Interviewer: What surface does this minibinder cover on its target, the TnpV protein from Pseudomonadaceae?

Designer: A helical face where hydrophobic side chains lie among charged and polar ones. Two helices of the 75-residue binder rest against it. Every structure here is predicted, and every effect on binding is judged from those models rather than measured.

Interviewer: The target sequence is: MALNSQFHNVYLSMPMEASLLPELQGLPYWGRAVHEILQEVNPLLMRRLAEGQRLKAYIERKQDYLQGEAARLEREWRRLNPLGADTGYLARANWQRHCKLAVRELLIDELAKSLIGSTADL

The starting binder is: SLEDRLALVEGYIAETRRGIGHWQRKAERLEARAPEDDEARIGGFLARRAERRYQELLAFFQSAQAIIRARIAAQ

A model of the two together, with the target as the first chain:
């Protein structure tokens, strides 16, 4: 029971990401990513947003956009990298994880470039 | 079979280790340029972030490997 549940939970990937940065608990993956990257590439913007009490809303807006884009790109990735109907549980789990990693790597790079040029006026 | 599942997980471990190596090498190249090149600094940060995600995936598959090995040994 617990052994199979452990495989299932880890394969879904959320437990791994939730354990990484305690100070970011309460944000989903993309929200934590926006916060982390914003702090690294544009800390002045982050400070200005926090001073105006707009930081959480800004992160949530970016998070919502990225969640939608990630879903779209994951569908496209799966179309380009199809999995056979007879594929077992572990192979399907690995395929889904590979899809998420590929899409996340792409969107993280685009996010960083977007945040470098961003200003608090938006 | 448990043996088939073990072989599959071992393949995933090898693939994941190649991913770690890829991002480690990219991070190292970019970090070497970082003191005077902000684009390289940011690229190195992103490469280390990607490497960290692959390290976490490796830990997941190594845990799965250990569980499967224990089940085979108990047969």

Each step alters the template, meaning the best design so far, and replacements are always in the binder. Take R49I, in helix 2. The arginine hydrogen-bonds to target Y29, lies against A33 and forms a salt bridge with E36. Does the replacement weaken or strengthen the grip?

Designer: It weakens the predicted grip, and the template stays. The variant has no reliable placement on the target, so its contacts are unknown. Isoleucine is shorter and branches near the backbone, which may fit this spot poorly.

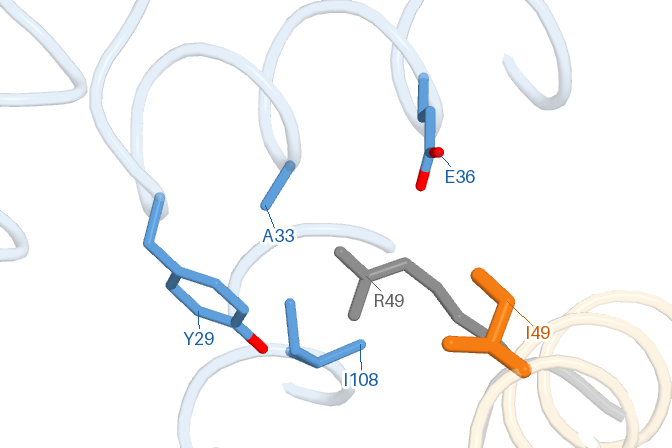
R49I near target Y29, A33 and E36, with the old side chain gray, the new one orange and target residues blue. Throughout, dashed lines are the polar contacts of just the one model drawn; only those that persist from model to model count as bonds in the text.

Interviewer: R49L replaces the same arginine, while S63P replaces a helix 2 serine with no consistent target contact. Is the pair likely to strengthen binding?

Designer: No, it is predicted to weaken it, and neither is kept. The binding position is again uncertain. Proline can disrupt a helix even away from the interface, so leucine cannot take the blame alone.

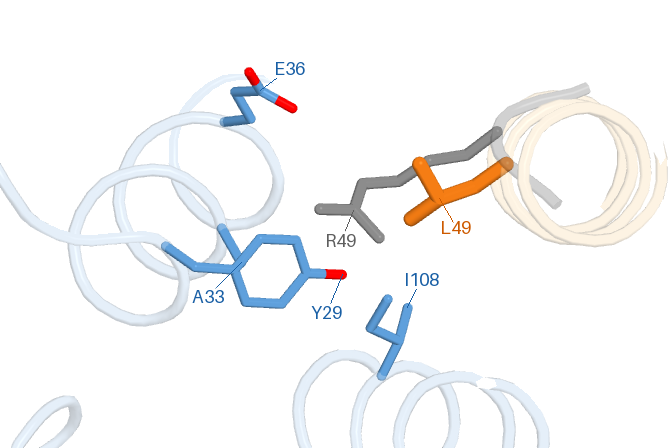
R49L with target Y29, A33, E36 and I108.

Interviewer: Binder R41, in helix 2, makes a salt bridge with target E40. True or false: R41P would boost affinity.

Designer: False; predicted affinity goes down, and the starting design remains the template. No dependable complex emerges. Proline removes the charge and restricts the backbone, and either could matter.

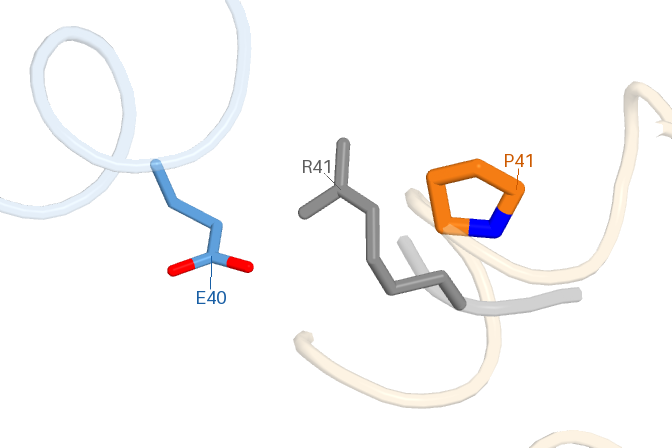
R41P beside target E40.

Interviewer: Binder R53, also in helix 2, only grazes target Y29 and L101. Does R53N loosen or tighten the grip?

Designer: It tightens the modelled grip greatly, and this variant becomes the template. The asparagine settles against target L101, although binder Y54 loses its hydrogen bond to target E105. A compact side chain may fit more easily than a long, positive one, but the contacts alone do not explain so large a gain.

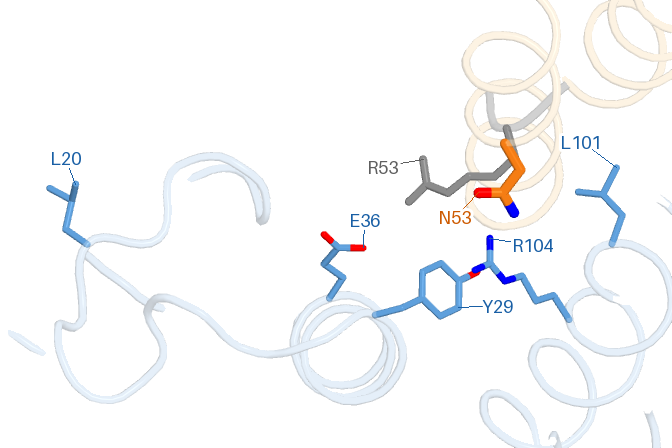
R53N among target Y29, L101 and R104.

Interviewer: Now L8K, F45H, R52K and Y54L. Binder L8, in helix 1, touches target L90. In helix 2, F45 covers target I37 and E40, R52 pairs with target E36, and Y54 meets target L101. Is stronger binding likely?

Designer: No, much weaker binding is predicted, so the template holds. The model cannot place this variant with confidence. Shrinking or adding polarity to several hydrophobic side chains probably costs packing, though their effects cannot be separated.

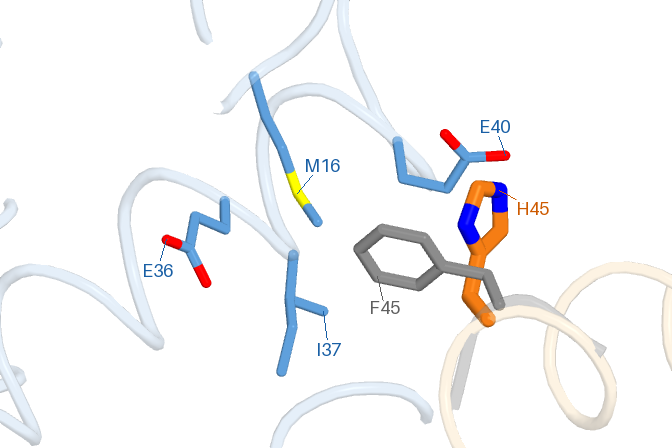
F45H with target E36, I37 and E40.

Interviewer: Along helix 2, R41 bonds to target E40, I42 touches target V41 and I116, and F45 covers target I37 and E40. Binder R49 reaches target A33, I37 and E36. True or false: R41H, I42F, F45N and R49W together would raise affinity.

Designer: False; computed affinity falls steeply, and the set is dropped. There is no trustworthy arrangement to inspect. Changing size and polarity all along this stretch may spoil its match to the opposing helix.

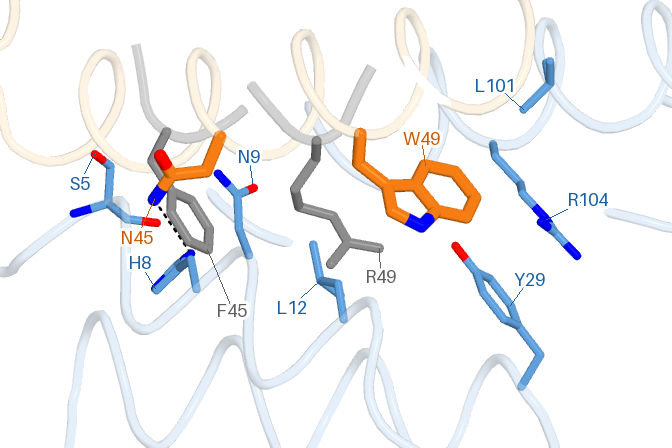
R49W and F45N, with target residues including Y29, L101 and R104.

Interviewer: What does R52I alone do to the grip, given the arginine's salt bridge to target E36?

Designer: It weakens it in the prediction, so R52 stays. Isoleucine finds no lasting contact with the target, suggesting that this position needs reach and positive charge to contribute.

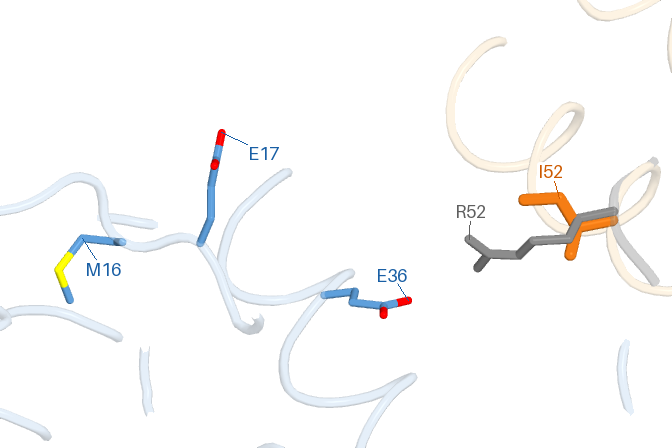
R52I with target M16, E17 and E36.

Interviewer: Consider R5V, E15K, I42E and Y54F. In helix 1, R5 brushes target L90 and E15 hydrogen-bonds to target H98. Binder I42 sits against target V41 and I116, and binder Y54 against target L101. Is this step likely to help binding?

Designer: No, it is expected to hurt badly, and nothing carries forward. The variant's placement is unreliable. One plausible cause is that I42E puts a charge against a hydrophobic patch, but the other replacements may contribute.

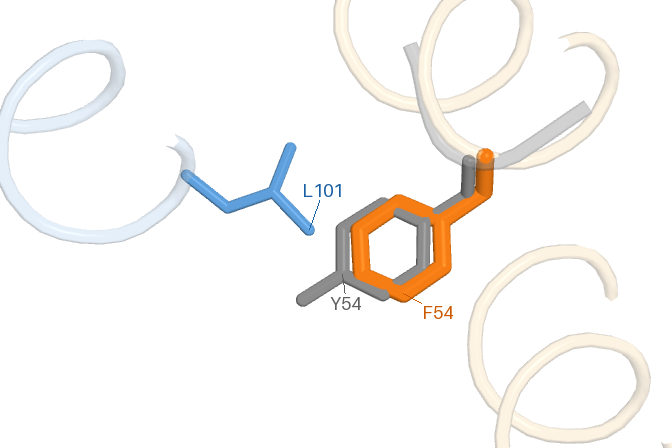
Y54F beside target L101.

Interviewer: In helix 2, A50 makes no regular target contact, and L57 leans on target R97. True or false: A50M with L57F would boost affinity.

Designer: True, predicted affinity rises sharply, and both enter the template. Methionine reaches target L101, R104, E105 and I108, while phenylalanine spans target R97, K100 and L101. Elsewhere, binder E15 gains a salt bridge to target R97, binder L46 meets target I108, and binder N53 hydrogen-bonds to target Y29. The larger side chains probably fill unused space, partly against the hydrocarbon stems of charged residues. The credit belongs to the pair.

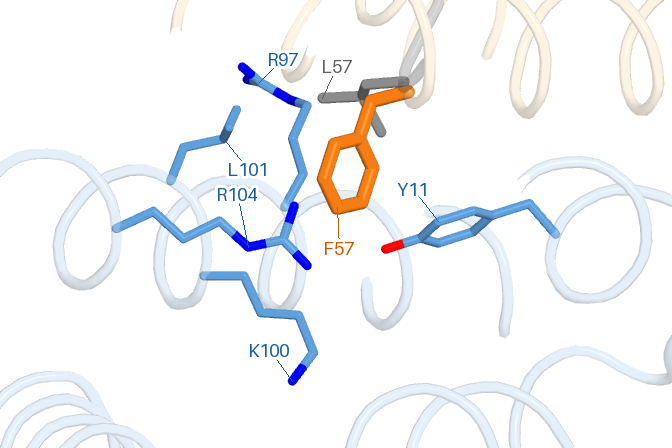
L57F with target R97, K100 and L101.

Interviewer: Next come W23L, F45V, F57D and F61Y. Binder W23, in helix 1, touches target E105. In helix 2, F45 covers target E36, I37 and E40, F57 has the contacts just described, and F61 meets target A93 and N94. Is the grip weaker or stronger?

Designer: Far weaker, as modelled, so the template is unchanged. Leucine loses steady contact, and valine retains only target E40. Aspartate forms a salt bridge with target R97, and tyrosine touches that residue and hydrogen-bonds to N94. Those polar bonds apparently cannot make up for the lost aromatic packing.

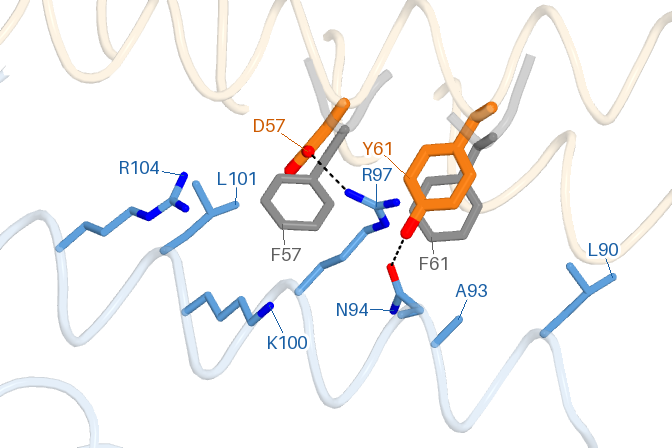
F57D and F61Y among target A93, N94, R97 and L101.

Interviewer: Binder E15 bonds with target R97 and H98, while binder R49 touches target A33 and I108 and pairs with E36. Are E15L and R49K likely to strengthen binding?

Designer: No, the prediction is much weaker binding, and both are discarded. Lysine preserves the bridge to target E36, but leucine hardly reaches target H98. The binder shifts, and its Y12 leaves target L90 and A91. A disturbed seating of helix 1 may account for the loss.

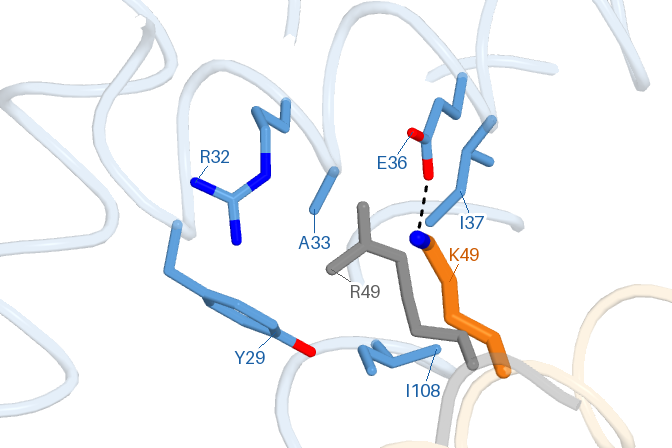
R49K with target A33, E36, I37 and I108.

Interviewer: True or false: F61Y on its own, at the ring touching target A93 and N94, would increase affinity.

Designer: False; computed affinity drops, and F61 stays. Tyrosine hydrogen-bonds to target N94 but no longer rests on A93. Binder V9 also loses target L90, binder M50 loses target L101, and binder E15 loses its salt bridge. Accommodating the hydroxyl seems to cost more than its bond returns.

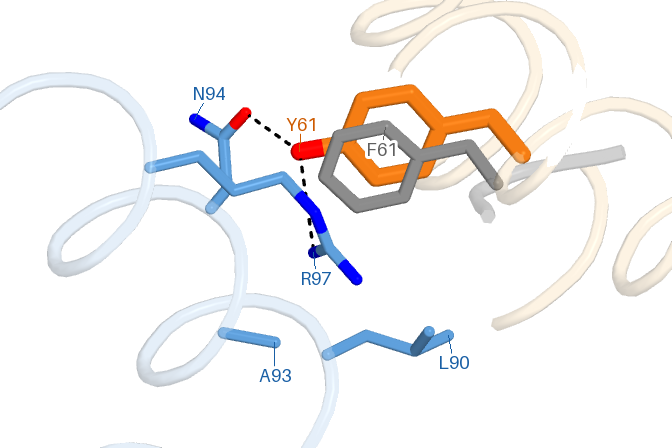
F61Y near target A93, N94 and R97.

Interviewer: Take R5L, N53L, F60M and F61K. Binder R5 skims target L90, and binder N53 hydrogen-bonds to target Y29 and R104. Further along helix 2, F60 touches target M16 and A93, and F61 target A93 and N94. Which way does the grip move?

Designer: The predicted grip weakens greatly, and the template stands. The binder shifts, with L5 on target L90, L53 on target L101 and R104, M60 on target R97, and K61 bonded to target N94. Losing both rings along with the asparagine's hydrogen bonds probably outweighs these contacts.

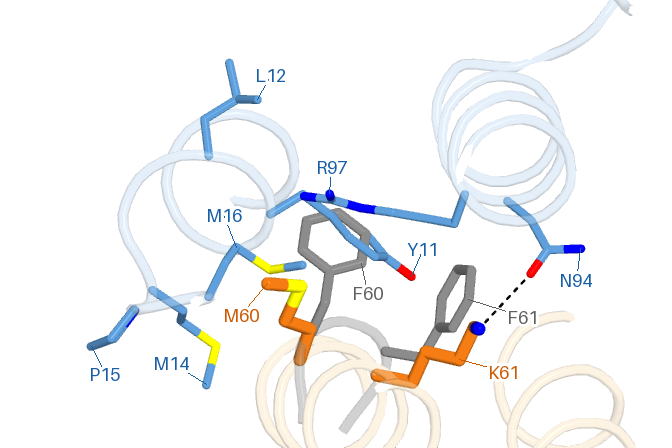
F60M and F61K with target M16, N94 and R97.

Interviewer: E15P replaces the partner of target R97 and H98, and F57W replaces the ring on target R97, K100 and L101. Is binding likely to improve?

Designer: No, it is predicted to weaken, so neither is retained. Tryptophan spreads over target A93, Q96, R97 and L101, while proline scarcely meets R97. The loss of glutamate's bonds, or strain in helix 1, could mask whatever the larger ring does.

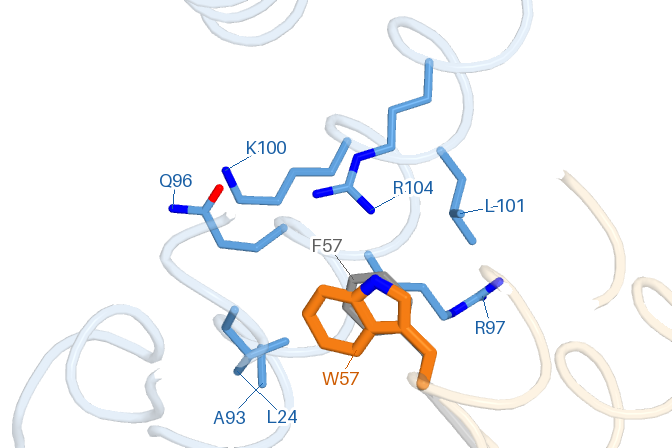
F57W among target A93, Q96, R97 and L101.

Interviewer: Binder R5 and A64, the latter in helix 2, both just brush target L90. Binder R49 contacts target A33, E36 and I108, and binder F57 contacts target R97, K100 and L101. True or false: R5Q, R49M, F57N and A64E would boost affinity.

Designer: True, expected affinity goes up, and all four join the template. Methionine gives up the salt bridge but lies against target A33, I37 and I108. Asparagine hydrogen-bonds to target R97. Glutamate hydrogen-bonds to target Y89 and rests against Y89 and L90, while glutamine still only grazes L90. Hydrophobic fit at binder position 49 and added reach at 64 may offset the losses, which include binder E15's salt bridge, but no replacement is isolated.

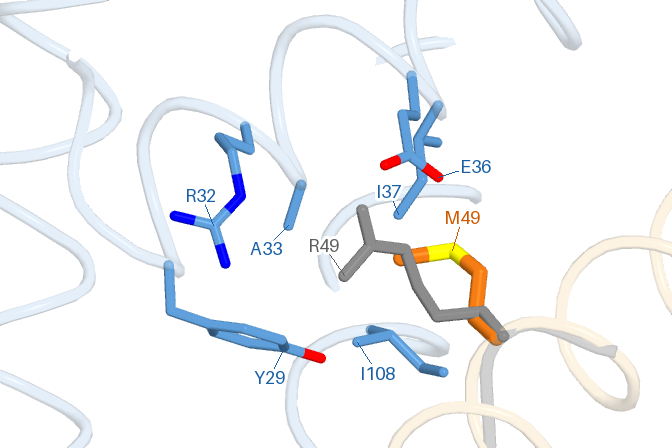
R49M with target A33, E36, I37 and I108.

Interviewer: Now Y12E, L46F, Y54E and F60Y. In helix 1, Y12 covers target L90, A91 and N94. In helix 2, L46 meets target I37, I108 and A112, Y54 target L101, and F60 target A93 and R97. Does this weaken or strengthen the grip?

Designer: It weakens the computed grip severely, and the set is left behind. Binder E12 bonds to target N94 but loses L90 and A91, and binder E54 hardly reaches target L101. The new phenylalanine loses target I37, while the new tyrosine keeps its position's partners. Placing charges at hydrophobic contacts is a likely cost, and the ring at binder position 46 may fit poorly too.

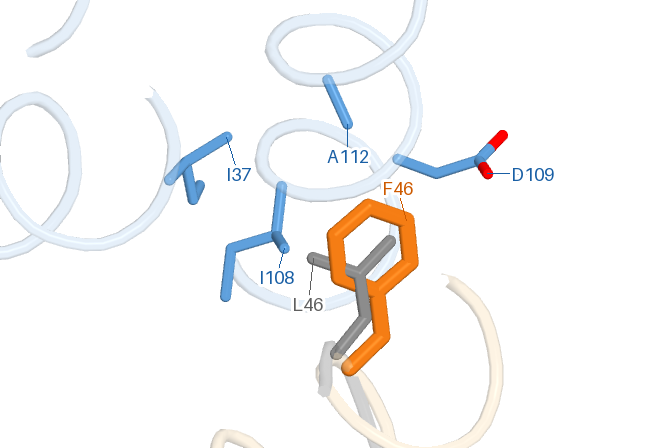
L46F with target I37, I108 and A112.

Interviewer: Binder Q5 has only a glancing contact with target L90. Is Q5I likely to strengthen binding?

Designer: No, it is predicted to be neutral, and Q5 stays. Isoleucine makes the same faint contact, while binder L8 comes away from target L90. The position seems too peripheral to matter much.

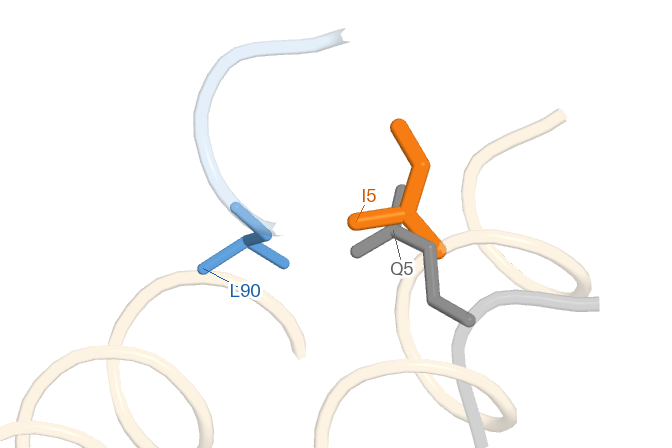
Q5I beside target L90.

Interviewer: Binder M49 lies against target A33, I37 and I108. True or false: M49F would raise affinity.

Designer: False; modelled affinity stays about level, so the template keeps methionine. The ring holds target A33 and I108 and trades I37 for Y29 and E36. The two side chains appear to offer comparable packing.

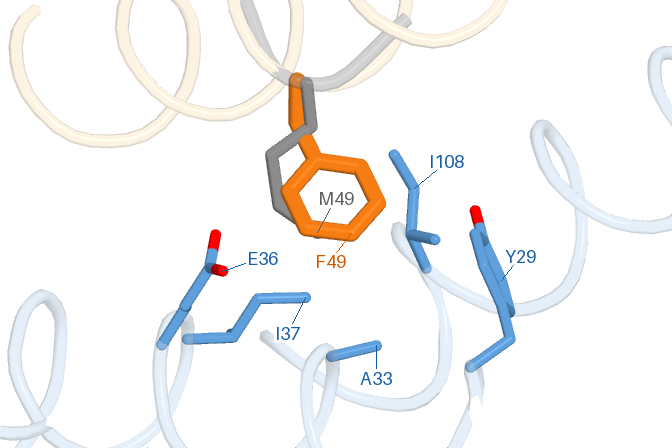
M49F among target Y29, A33, E36 and I108.

Interviewer: Consider R41M, R52D, N53D and E64M. Binder R41 and R52 form salt bridges with target E40 and E36, respectively. Binder N53 bonds to target Y29 and R104, and binder E64 bonds to target Y89 and touches L90. Is the grip looser or tighter?

Designer: Looser, by prediction, and none is adopted. Binder D53 keeps target Y29 and forms a salt bridge with R104. However, binder M41 only skims target E40, binder D52 has no stable contact, and binder M64 retains only target L90. The new bridge probably cannot repay the lost bonds, and aspartate at 52 may be repelled by target E36.

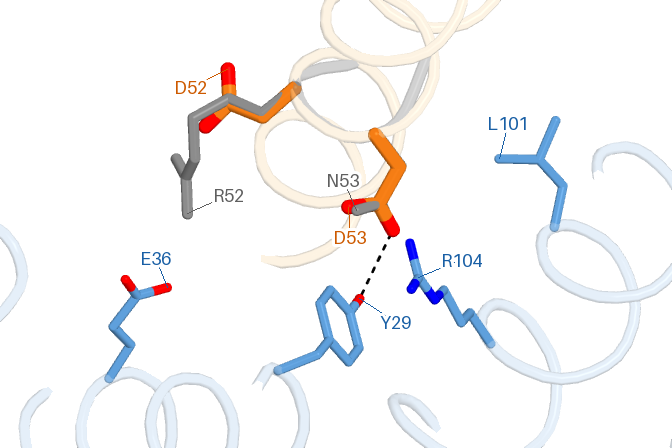
N53D and R52D with target Y29, E36 and R104.

Interviewer: Which design comes out best overall?

Designer: The template carrying R5Q, R49M, A50M, R53N, L57N and A64E relative to the start. It is predicted to bind far better than the starting design, with a confidently modelled interface.

Its sequence is: SLEDQLALVEGYIAETRRGIGHWQRKAERLEARAPEDDEARIGGFLARMMERNYQENLAFFQSEQAIIRARIAAQ

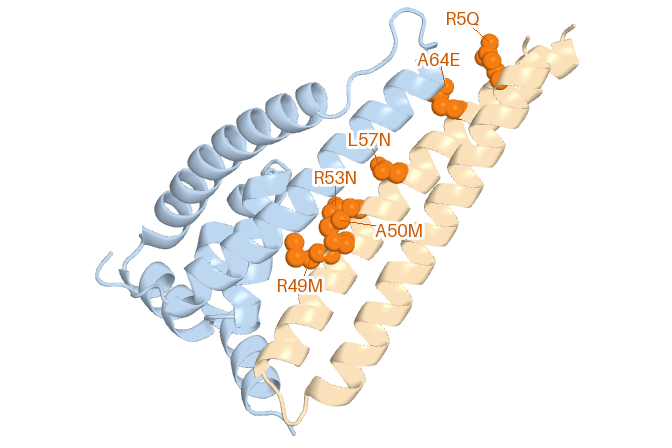
The whole final complex, with the target pale blue, the binder pale orange and side chains that differ from the start as orange spheres.

Interviewer: What does this target want from a binder?

Designer: The predictions favor a hydrophobic strip on helix 2, where I42, F45, L46, M49, M50 and Y54 cover target A33, I37, V41, L101, I108, A112 and I116. Binder position 49 accepts methionine or phenylalanine without a salt bridge, although isoleucine fares poorly in the starting design. Binder L8, V9, Y12, F60 and F61 extend the packing over the target stretch from L90 to R97, and binder W23 rests on target E105.

Around that packing, they favor matched polar groups: arginines at binder 41 and 52 for target E40 and E36, and a compact asparagine at binder 53, the clearest single gain, near target Y29 and R104. Binder E15, N57 and E64 hydrogen-bond to target H98, R97 and Y89, respectively. Their individual worth is less certain because, like most of the hydrophobic positions, they change only in combinations.

The predictions argue against proline in these helices, removing the arginines at 41 and 52, adding a hydroxyl to binder F61, and combinations that put charged or small polar side chains at binder 8, 12, 42, 45 or 54. A new hydrogen bond or salt bridge is worth having only if it outweighs the packing it disturbs.